Target, a Uma2 family endonuclease from Cyanobacteriota: MSWADYQQLAASRGDRSTPRFKYADGYLSLKMPTFEHGQLDAIVADLLVAILNQQLRDYVRTTPVTLQIPEQAGIEPDHCFWLNDWAAVSGKSRIDLATDPPPDIAVEVDVTNFTNIGDYERFKVPEIWLIRGDGLTIFGLTFGGYAQTESSQFFPDIAIPKLYQQVMAAVAEGASPPRAIRSIL

Starting minibinder, 68 residues: MGFFEAALLYLLRLAESTGKIPPEIIAMIESALKYDEDTKEIMLGQIYDYAEATGNLEPLRLLEIYYQ

Backbone model:
Amino acid sequence: MSWADYQQLAASRGDRSTPRFKYADGYLSLKMPTFEHGQLDAIVADLLVAILNQQLRDYVRTTPVTLQIPEQAGIEPDHCFWLNDWAAVSGKSRIDLATDPPPDIAVEVDVTNFTNIGDYERFKVPEIWLIRGDGLTIFGLTFGGYAQTESSQFFPDIAIPKLYQQVMAAVAEGASPPRAIRSIL
Amino acid sequence: MGFFEAALLYLLRLAESTGKIPPEIIAMIESALKYDEDTKEIMLGQIYDYAEATGNLEPLRLLEIYYQ
Repeated sequence: MSWADYQQLAASRGDRSTPRFKYADGYLSLKMPTFEHGQLDAIVADLLVAILNQQLRDYVRTTPVTLQIPEQAGIEPDHCFWLNDWAAVSGKSRIDLATDPPPDIAVEVDVTNFTNIGDYERFKVPEIWLIRGDGLTIFGLTFGGYAQTESSQFFPDIAIPKLYQQVMAAVAEGASPPRAIRSIL
Repeated sequence: MGFFEAALLYLLRLAESTGKIPPEIIAMIESALKYDEDTKEIMLGQIYDYAEATGNLEPLRLLEIYYQ
């Protein structure tokens, strides 16, 4: 599949949020998110927003967003957060990586298929947060690629993976997601 | 043009250019083009499931669809 074919298919999606595209090396993958996928994405995004609001921090977040390197690759993370560079993207209708910073955090929810974290390296995203069931794993970009880390550089004093696990445990016991988040923060 | 129509038409062009897509899969793609976008989506998923089950996924791998 050429870059032009990918762009033509992406244009035919219009303003829909699905399918989610990943294009590299002449291959296009289409992800159709399920209800379970959407629920996990919402829970992790709500947890992160609750933390940011308690800390009185500025941010921009979105889902979905298309990140492209022209003639090379395109990717659409489940959720993106701009923390350090939020003001550079605030109020924009679209992101252009030629002039705009990449997100600081990209969230990927894996229900049945596994994200290849290496696909994010060319986009220079500082952190990838990978959700698998009740587990959250943080990957930080290093010189040698992504490496798992115990904490986020953006939340150095908070055990995010532990909080997510506690939220999911409370949900499994019958709490609503918002009640679970309020009870743990 | 809707997205699933565009995707199915791409697969027909791939069939024509490569000659590697089996006739039964081409017939499924042509059948899917007769339906609305929501039905096209379902039938595109069925095309990939059938191709995988019959060992014919390789000719379709330039465009891959999955649910998660």

All structures here were modeled, and every effect on binding is a prediction, not a measurement.

## Design 1: F3D

Computed for F3D: much weaker binding than the starting design, which served as the first template. F3, in the binder's first helix, had rested against target L9, R13, P19, F21 and L30. The aspartate variant could not be placed reliably on the target, probably because a short, charged side chain was a poor match for this largely nonpolar patch.

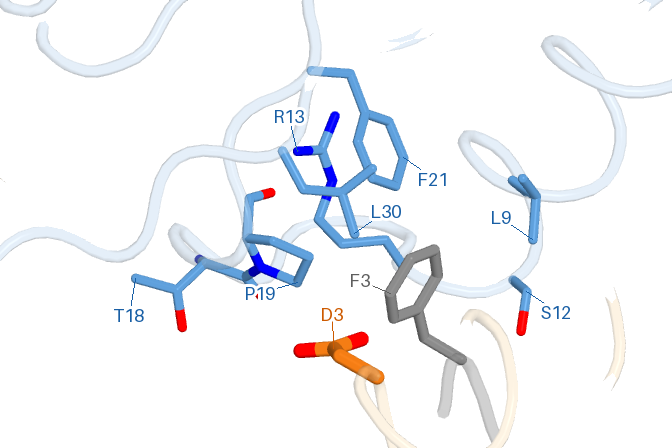
F3D beside target L9, R13, P19, F21 and L30, with the old side chain gray, the new one orange and target residues blue. Dashes in these pictures mark polar contacts in a single prediction; the text follows the consensus of the predictions, so the two can differ.

## Design 2: E41L

Computed against the template, E41L was negative for binding. E41, in the binder's third helix, had lain against target M32. Leucine would seem a natural partner for methionine, but the variant had no dependable bound model, so contacts could not explain the loss.

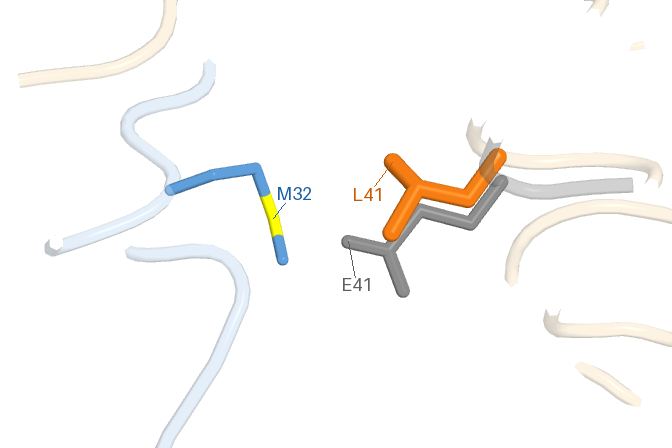
E41L next to target M32.

## Design 3: F4E

The F4E variant versus the template: the variant was predicted to bind more weakly. F4, in the binder's first helix, had covered target P19 and M32, and with glutamate there the binding geometry was uncertain. Neither target side chain could balance a negative charge, which likely made glutamate a poor substitute for the ring.

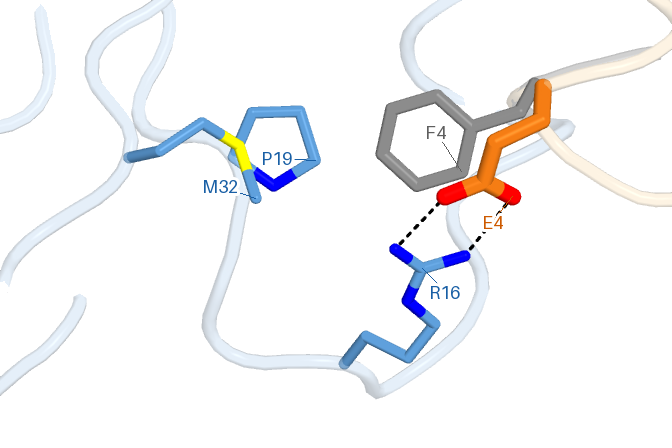
F4E with target R16, P19 and M32.

## Design 4: Y67V

Predicted affinity for Y67V: compromised. Y67, at the end of the binder's strand, had leaned on target M32 and made a backbone hydrogen bond to target T112. No clear bound arrangement emerged for the variant. Valine generally suits strands, but it may have been too short to replace the ring against M32.

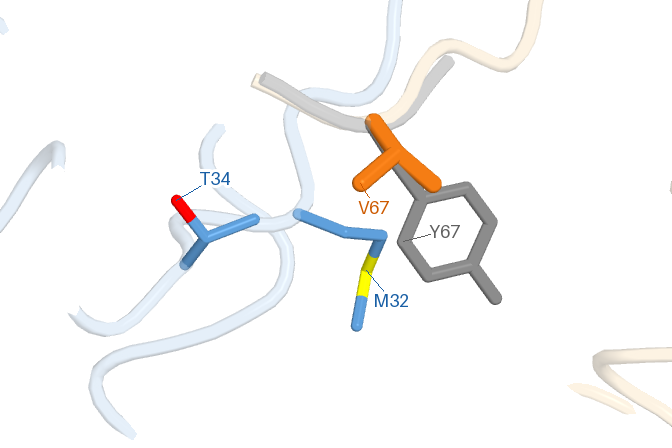
Y67V near target M32 and T34.

## Design 5: F3D/R13K

F3D/R13K, when placed in the template, shifted predicted binding sharply for the worse. Binder R13, in the first helix, had held no steady target contact, whereas F3 had covered the patch around target L9, P19 and F21. The variant's position on the target was unresolved. Since F3D alone had caused a large loss, it was probably enough to account for this one.

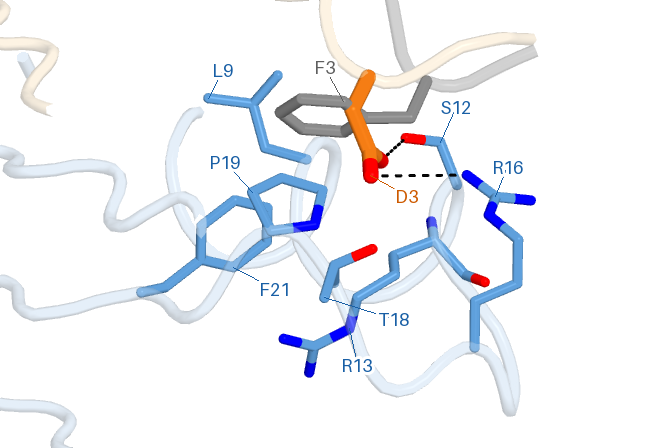
F3D among target L9, R13, P19 and F21.

## Design 6: F4L

The F4L variant was dropped, as it was expected to bind the target worse. The swap kept binder position 4 nonpolar but removed the ring that had met target P19 and M32, and no trustworthy complex resulted. Together with F4E, this suggested that the site needed the size or flat face of phenylalanine as well as its hydrophobicity.

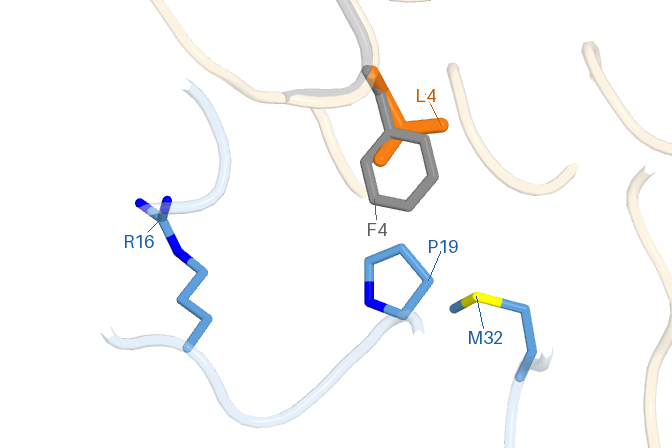
F4L with target R16, P19 and M32.

## Design 7: R13G/Q68V

Computed for R13G/Q68V: weaker binding to the target. The binder's last residue, Q68, had hydrogen-bonded through its side chain to the backbone of target V109, V111, T112 and N113. Valine kept the main-chain bonds to target M32 and T34 and sat against K31, H37 and N113, but had no amide for the side-chain bonds. Binder Y66 gained contact with target S29.

Binder position 13 had no steady target contact before or after, though glycine can destabilize a helix. Either swap could have caused the loss.

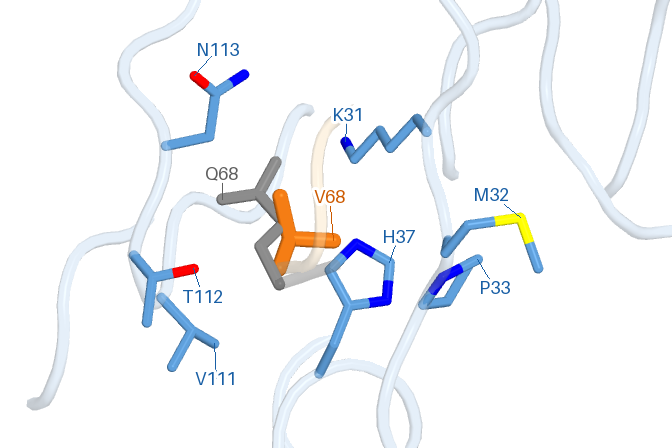
Q68V among target K31, H37, V111, T112 and N113.

## Design 8: E37L

Against the template, the computed outcome of E37L was negative for binding. E37, in the binder's third helix, had made no lasting contact with the target, and the variant could not be positioned with confidence. The contacts left this result unexplained.

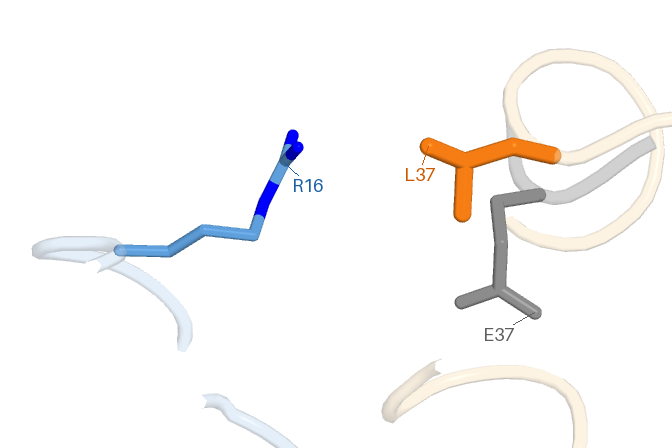
E37L and target R16.

## Design 9: Y10N

The Y10N variant versus the template: the variant's predicted binding was far weaker. Y10, in the binder's first helix, had lain against target M1 and D5, and the variant lacked a reliable binding mode. Asparagine is polar and much smaller, so it probably could not cover the surface that the ring had.

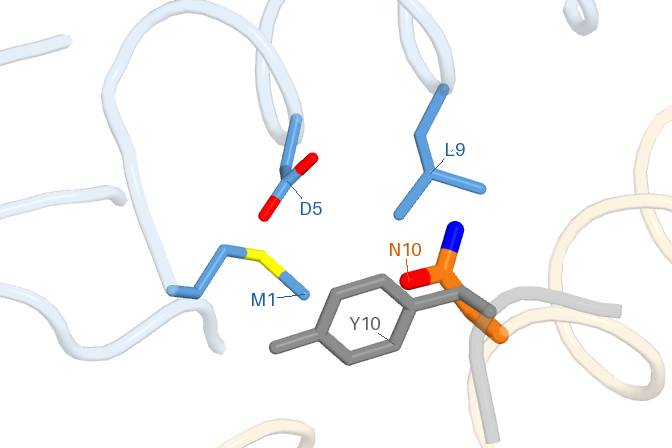
Y10N beside target M1, D5 and L9.

## Design 10: F3S

Predicted affinity for F3S: severely compromised. Serine removed the binder ring that had met target L9, R13, P19, F21 and L30, leaving the complex poorly defined. Because an uncharged residue also fared badly here, the trouble with F3D likely included lost nonpolar bulk, whatever the charge added.

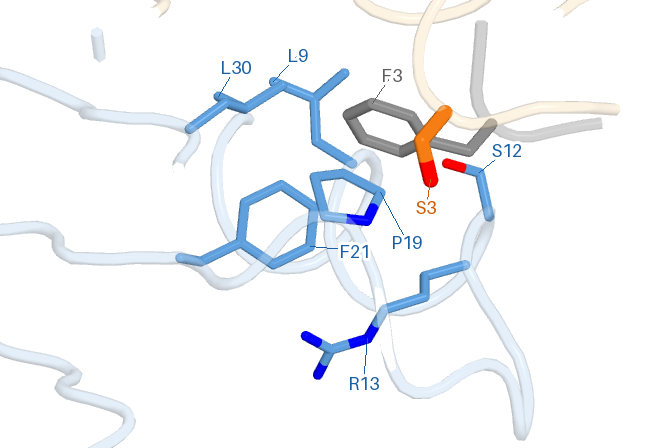
F3S among target L9, R13, P19, F21 and L30.

## Design 11: L62P

L62P, when placed in the template, shifted predicted binding sharply for the better. In the loop leading into the binder's strand, L62 had touched target Y27 and shared a backbone hydrogen bond with target L28. Proline kept both and also reached target M1, while binder E64 gained packing and a hydrogen bond with target S29.

Proline restricts the backbone, so it may have held the start of the strand in a shape suited to pairing with the target's strand. This design became the template.

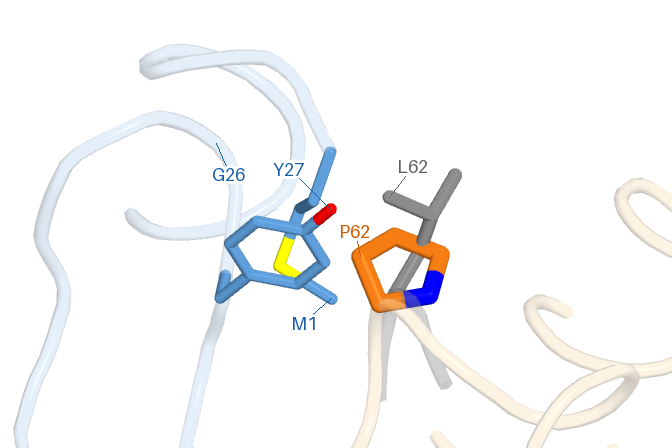
L62P with target M1, G26 and Y27.

## Design 12: A6E/E64K

The A6E/E64K variant brought no gain and no loss in predicted binding. A6, in the binder's first helix, had only grazed target L9 and S12; glutamate lay against target Q8 and S12 and hydrogen-bonded to Q8. On the binder's strand, K64 kept the backbone bonds to target L28 and L30 but traded the hydrogen bond to S29 for one to N113. Binder Q68 gained a bond to the backbone of target V109.

The new polar contacts may have only repaid the cost of displacing water, or the swaps may have offset each other. Neither was carried forward.

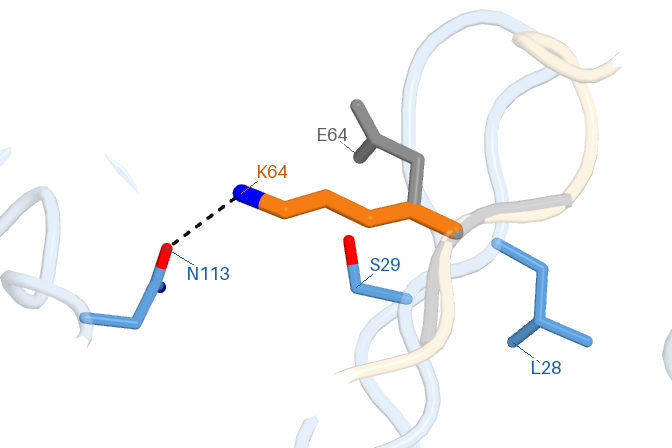
E64K near target L28, S29 and N113.

## Design 13: Q68N

Computed for Q68N: essentially unaltered binding. At the binder's end, asparagine lost glutamine's contact with target H37 but stayed against K31, D110 and V111. It retained the hydrogen bonds to the backbone of target V111 and T112 and added others to V109 and N113. Either amide length seemed to suit this loop, and the template kept Q68.

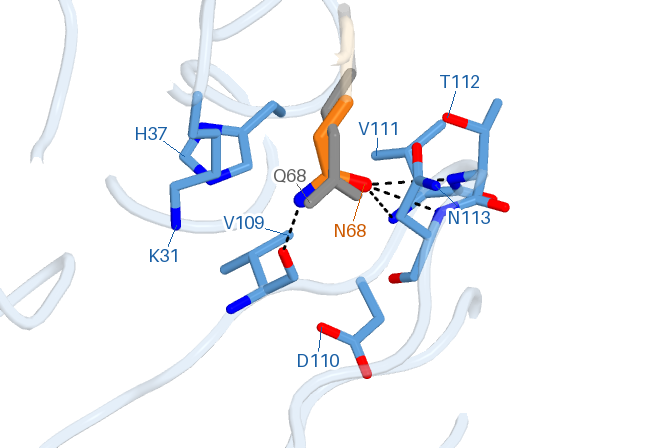
Q68N with target K31, H37 and V109 through N113.

## Design 14: E41I

Computed against the template, E41I came out negative for binding. Both glutamate and isoleucine only brushed target M32, and elsewhere binder Q68 lost its packing against target V111. These small changes did not clearly explain the result, though with E41L it suggested that this helix position favored glutamate over branched nonpolar residues.

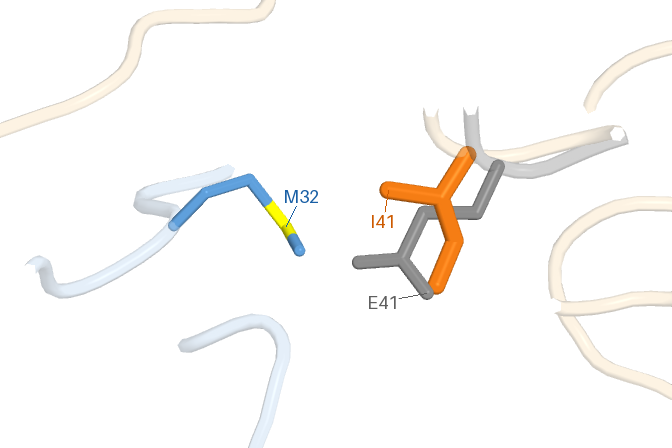
E41I next to target M32.

## Design 15: G2E/F3I

The G2E/F3I variant versus the template: the variant was predicted to bind more tightly. G2, in the binder's opening loop, had scarcely reached target S12, whereas glutamate formed a salt bridge with target R16. Isoleucine at binder position 3 held on to target L9, R13, P19 and F21 but gave up S12 and L30. Binder Q68 gained a hydrogen bond to the backbone of target V109.

The charge pair plausibly helped while isoleucine preserved enough nonpolar cover, but neither swap was tried alone. Both entered the template.

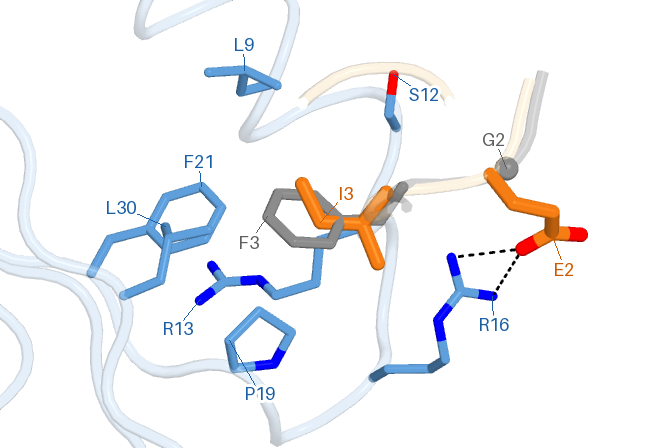
G2E/F3I with target L9, R13, R16, P19 and F21.

## Design 16: I65F

Predicted affinity for I65F: improved. In the template, I65 of the binder's strand had touched only target L30, while phenylalanine spanned both L30 and M32. The larger ring likely covered this nonpolar face of the target's strand more fully. Binder Q68 also gained a hydrogen bond to target T112 and lost its backbone-to-backbone bond with T34. The swap was carried forward.

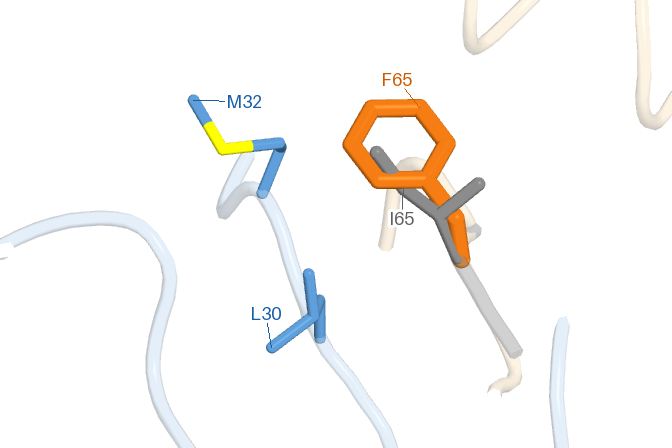
I65F beside target L30 and M32.

## Design 17: A7W

A7W, when placed in the template, shifted predicted binding very unfavorably. A7, in the binder's first helix, had made only glancing contact with target L9 and L30. Tryptophan pressed against target L9, L28 and L30, and binder M1 gained a backbone hydrogen bond to target S12.

However, binder R13 lost the salt bridge it had made with target D5 in this template, and binder L63 lost contact with target L30. The bulky indole probably crowded the interface, making its own contacts at its neighbors' expense.

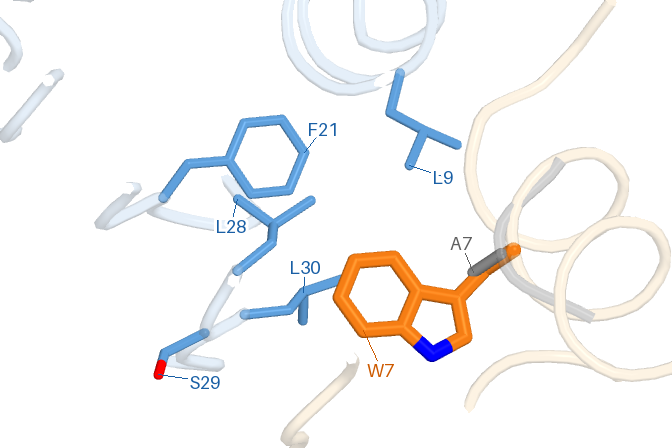
A7W among target L9, F21, L28 and L30.

## Design 18: M1S/Y10P

The M1S/Y10P variant was dropped, with far worse predicted binding. Binder M1 had only skimmed target S12, while binder Y10 had covered target M1 and D5. No reliable complex was obtained. Proline both removed the ring and probably disrupted the first helix, a reading consistent with Y10N, although a contribution from M1S could not be excluded.

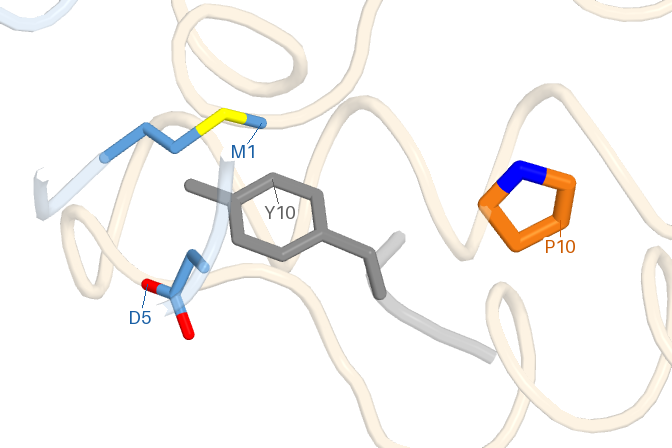
Y10P near target M1 and D5, with the variant laid onto the template's pose.

## Best design

The best design overall carried G2E/F3I/L62P/I65F and was predicted to bind far better than the start.

Its sequence: MEIFEAALLYLLRLAESTGKIPPEIIAMIESALKYDEDTKEIMLGQIYDYAEATGNLEPLRPLEFYYQ

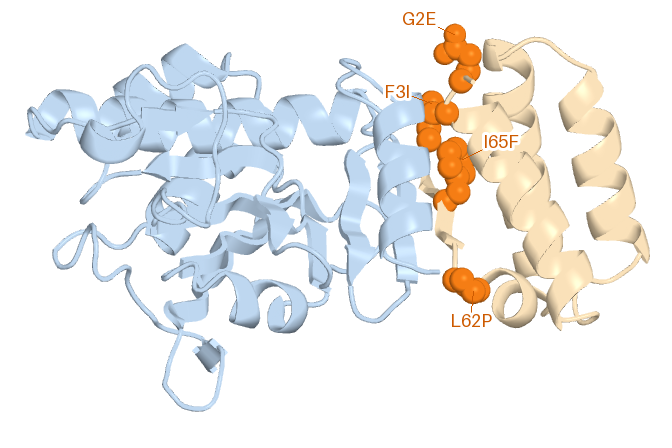
The whole final complex, with the target pale blue, the binder pale orange and side chains that differ from the start as orange spheres.

## What the target wanted

The predictions favored a binder whose residues 62 to 68 paired through the backbone with target L28, L30 and M32. Proline was preferred at the strand's entrance, position 62, followed by large side chains over target L30 and M32: leucine at 63, phenylalanine at 65 and tyrosine at 67. At 68, either glutamine or asparagine supplied an amide for the backbone of target V109 and V111 through N113.

On the binder's first helix, the models favored a substantial nonpolar residue at 3, phenylalanine at 4, a small residue at 7 and tyrosine at 10. Glutamate at 2, facing target R16, was favored in combination with isoleucine at 3.

The predictions argued against small polar residues at binder positions 3 and 10, proline at 10, removing the rings at 4 and 67, tryptophan at 7, and nonpolar replacements for the glutamates at 37 and 41. Added contacts alone did not ensure better predicted binding, especially when they displaced existing ones.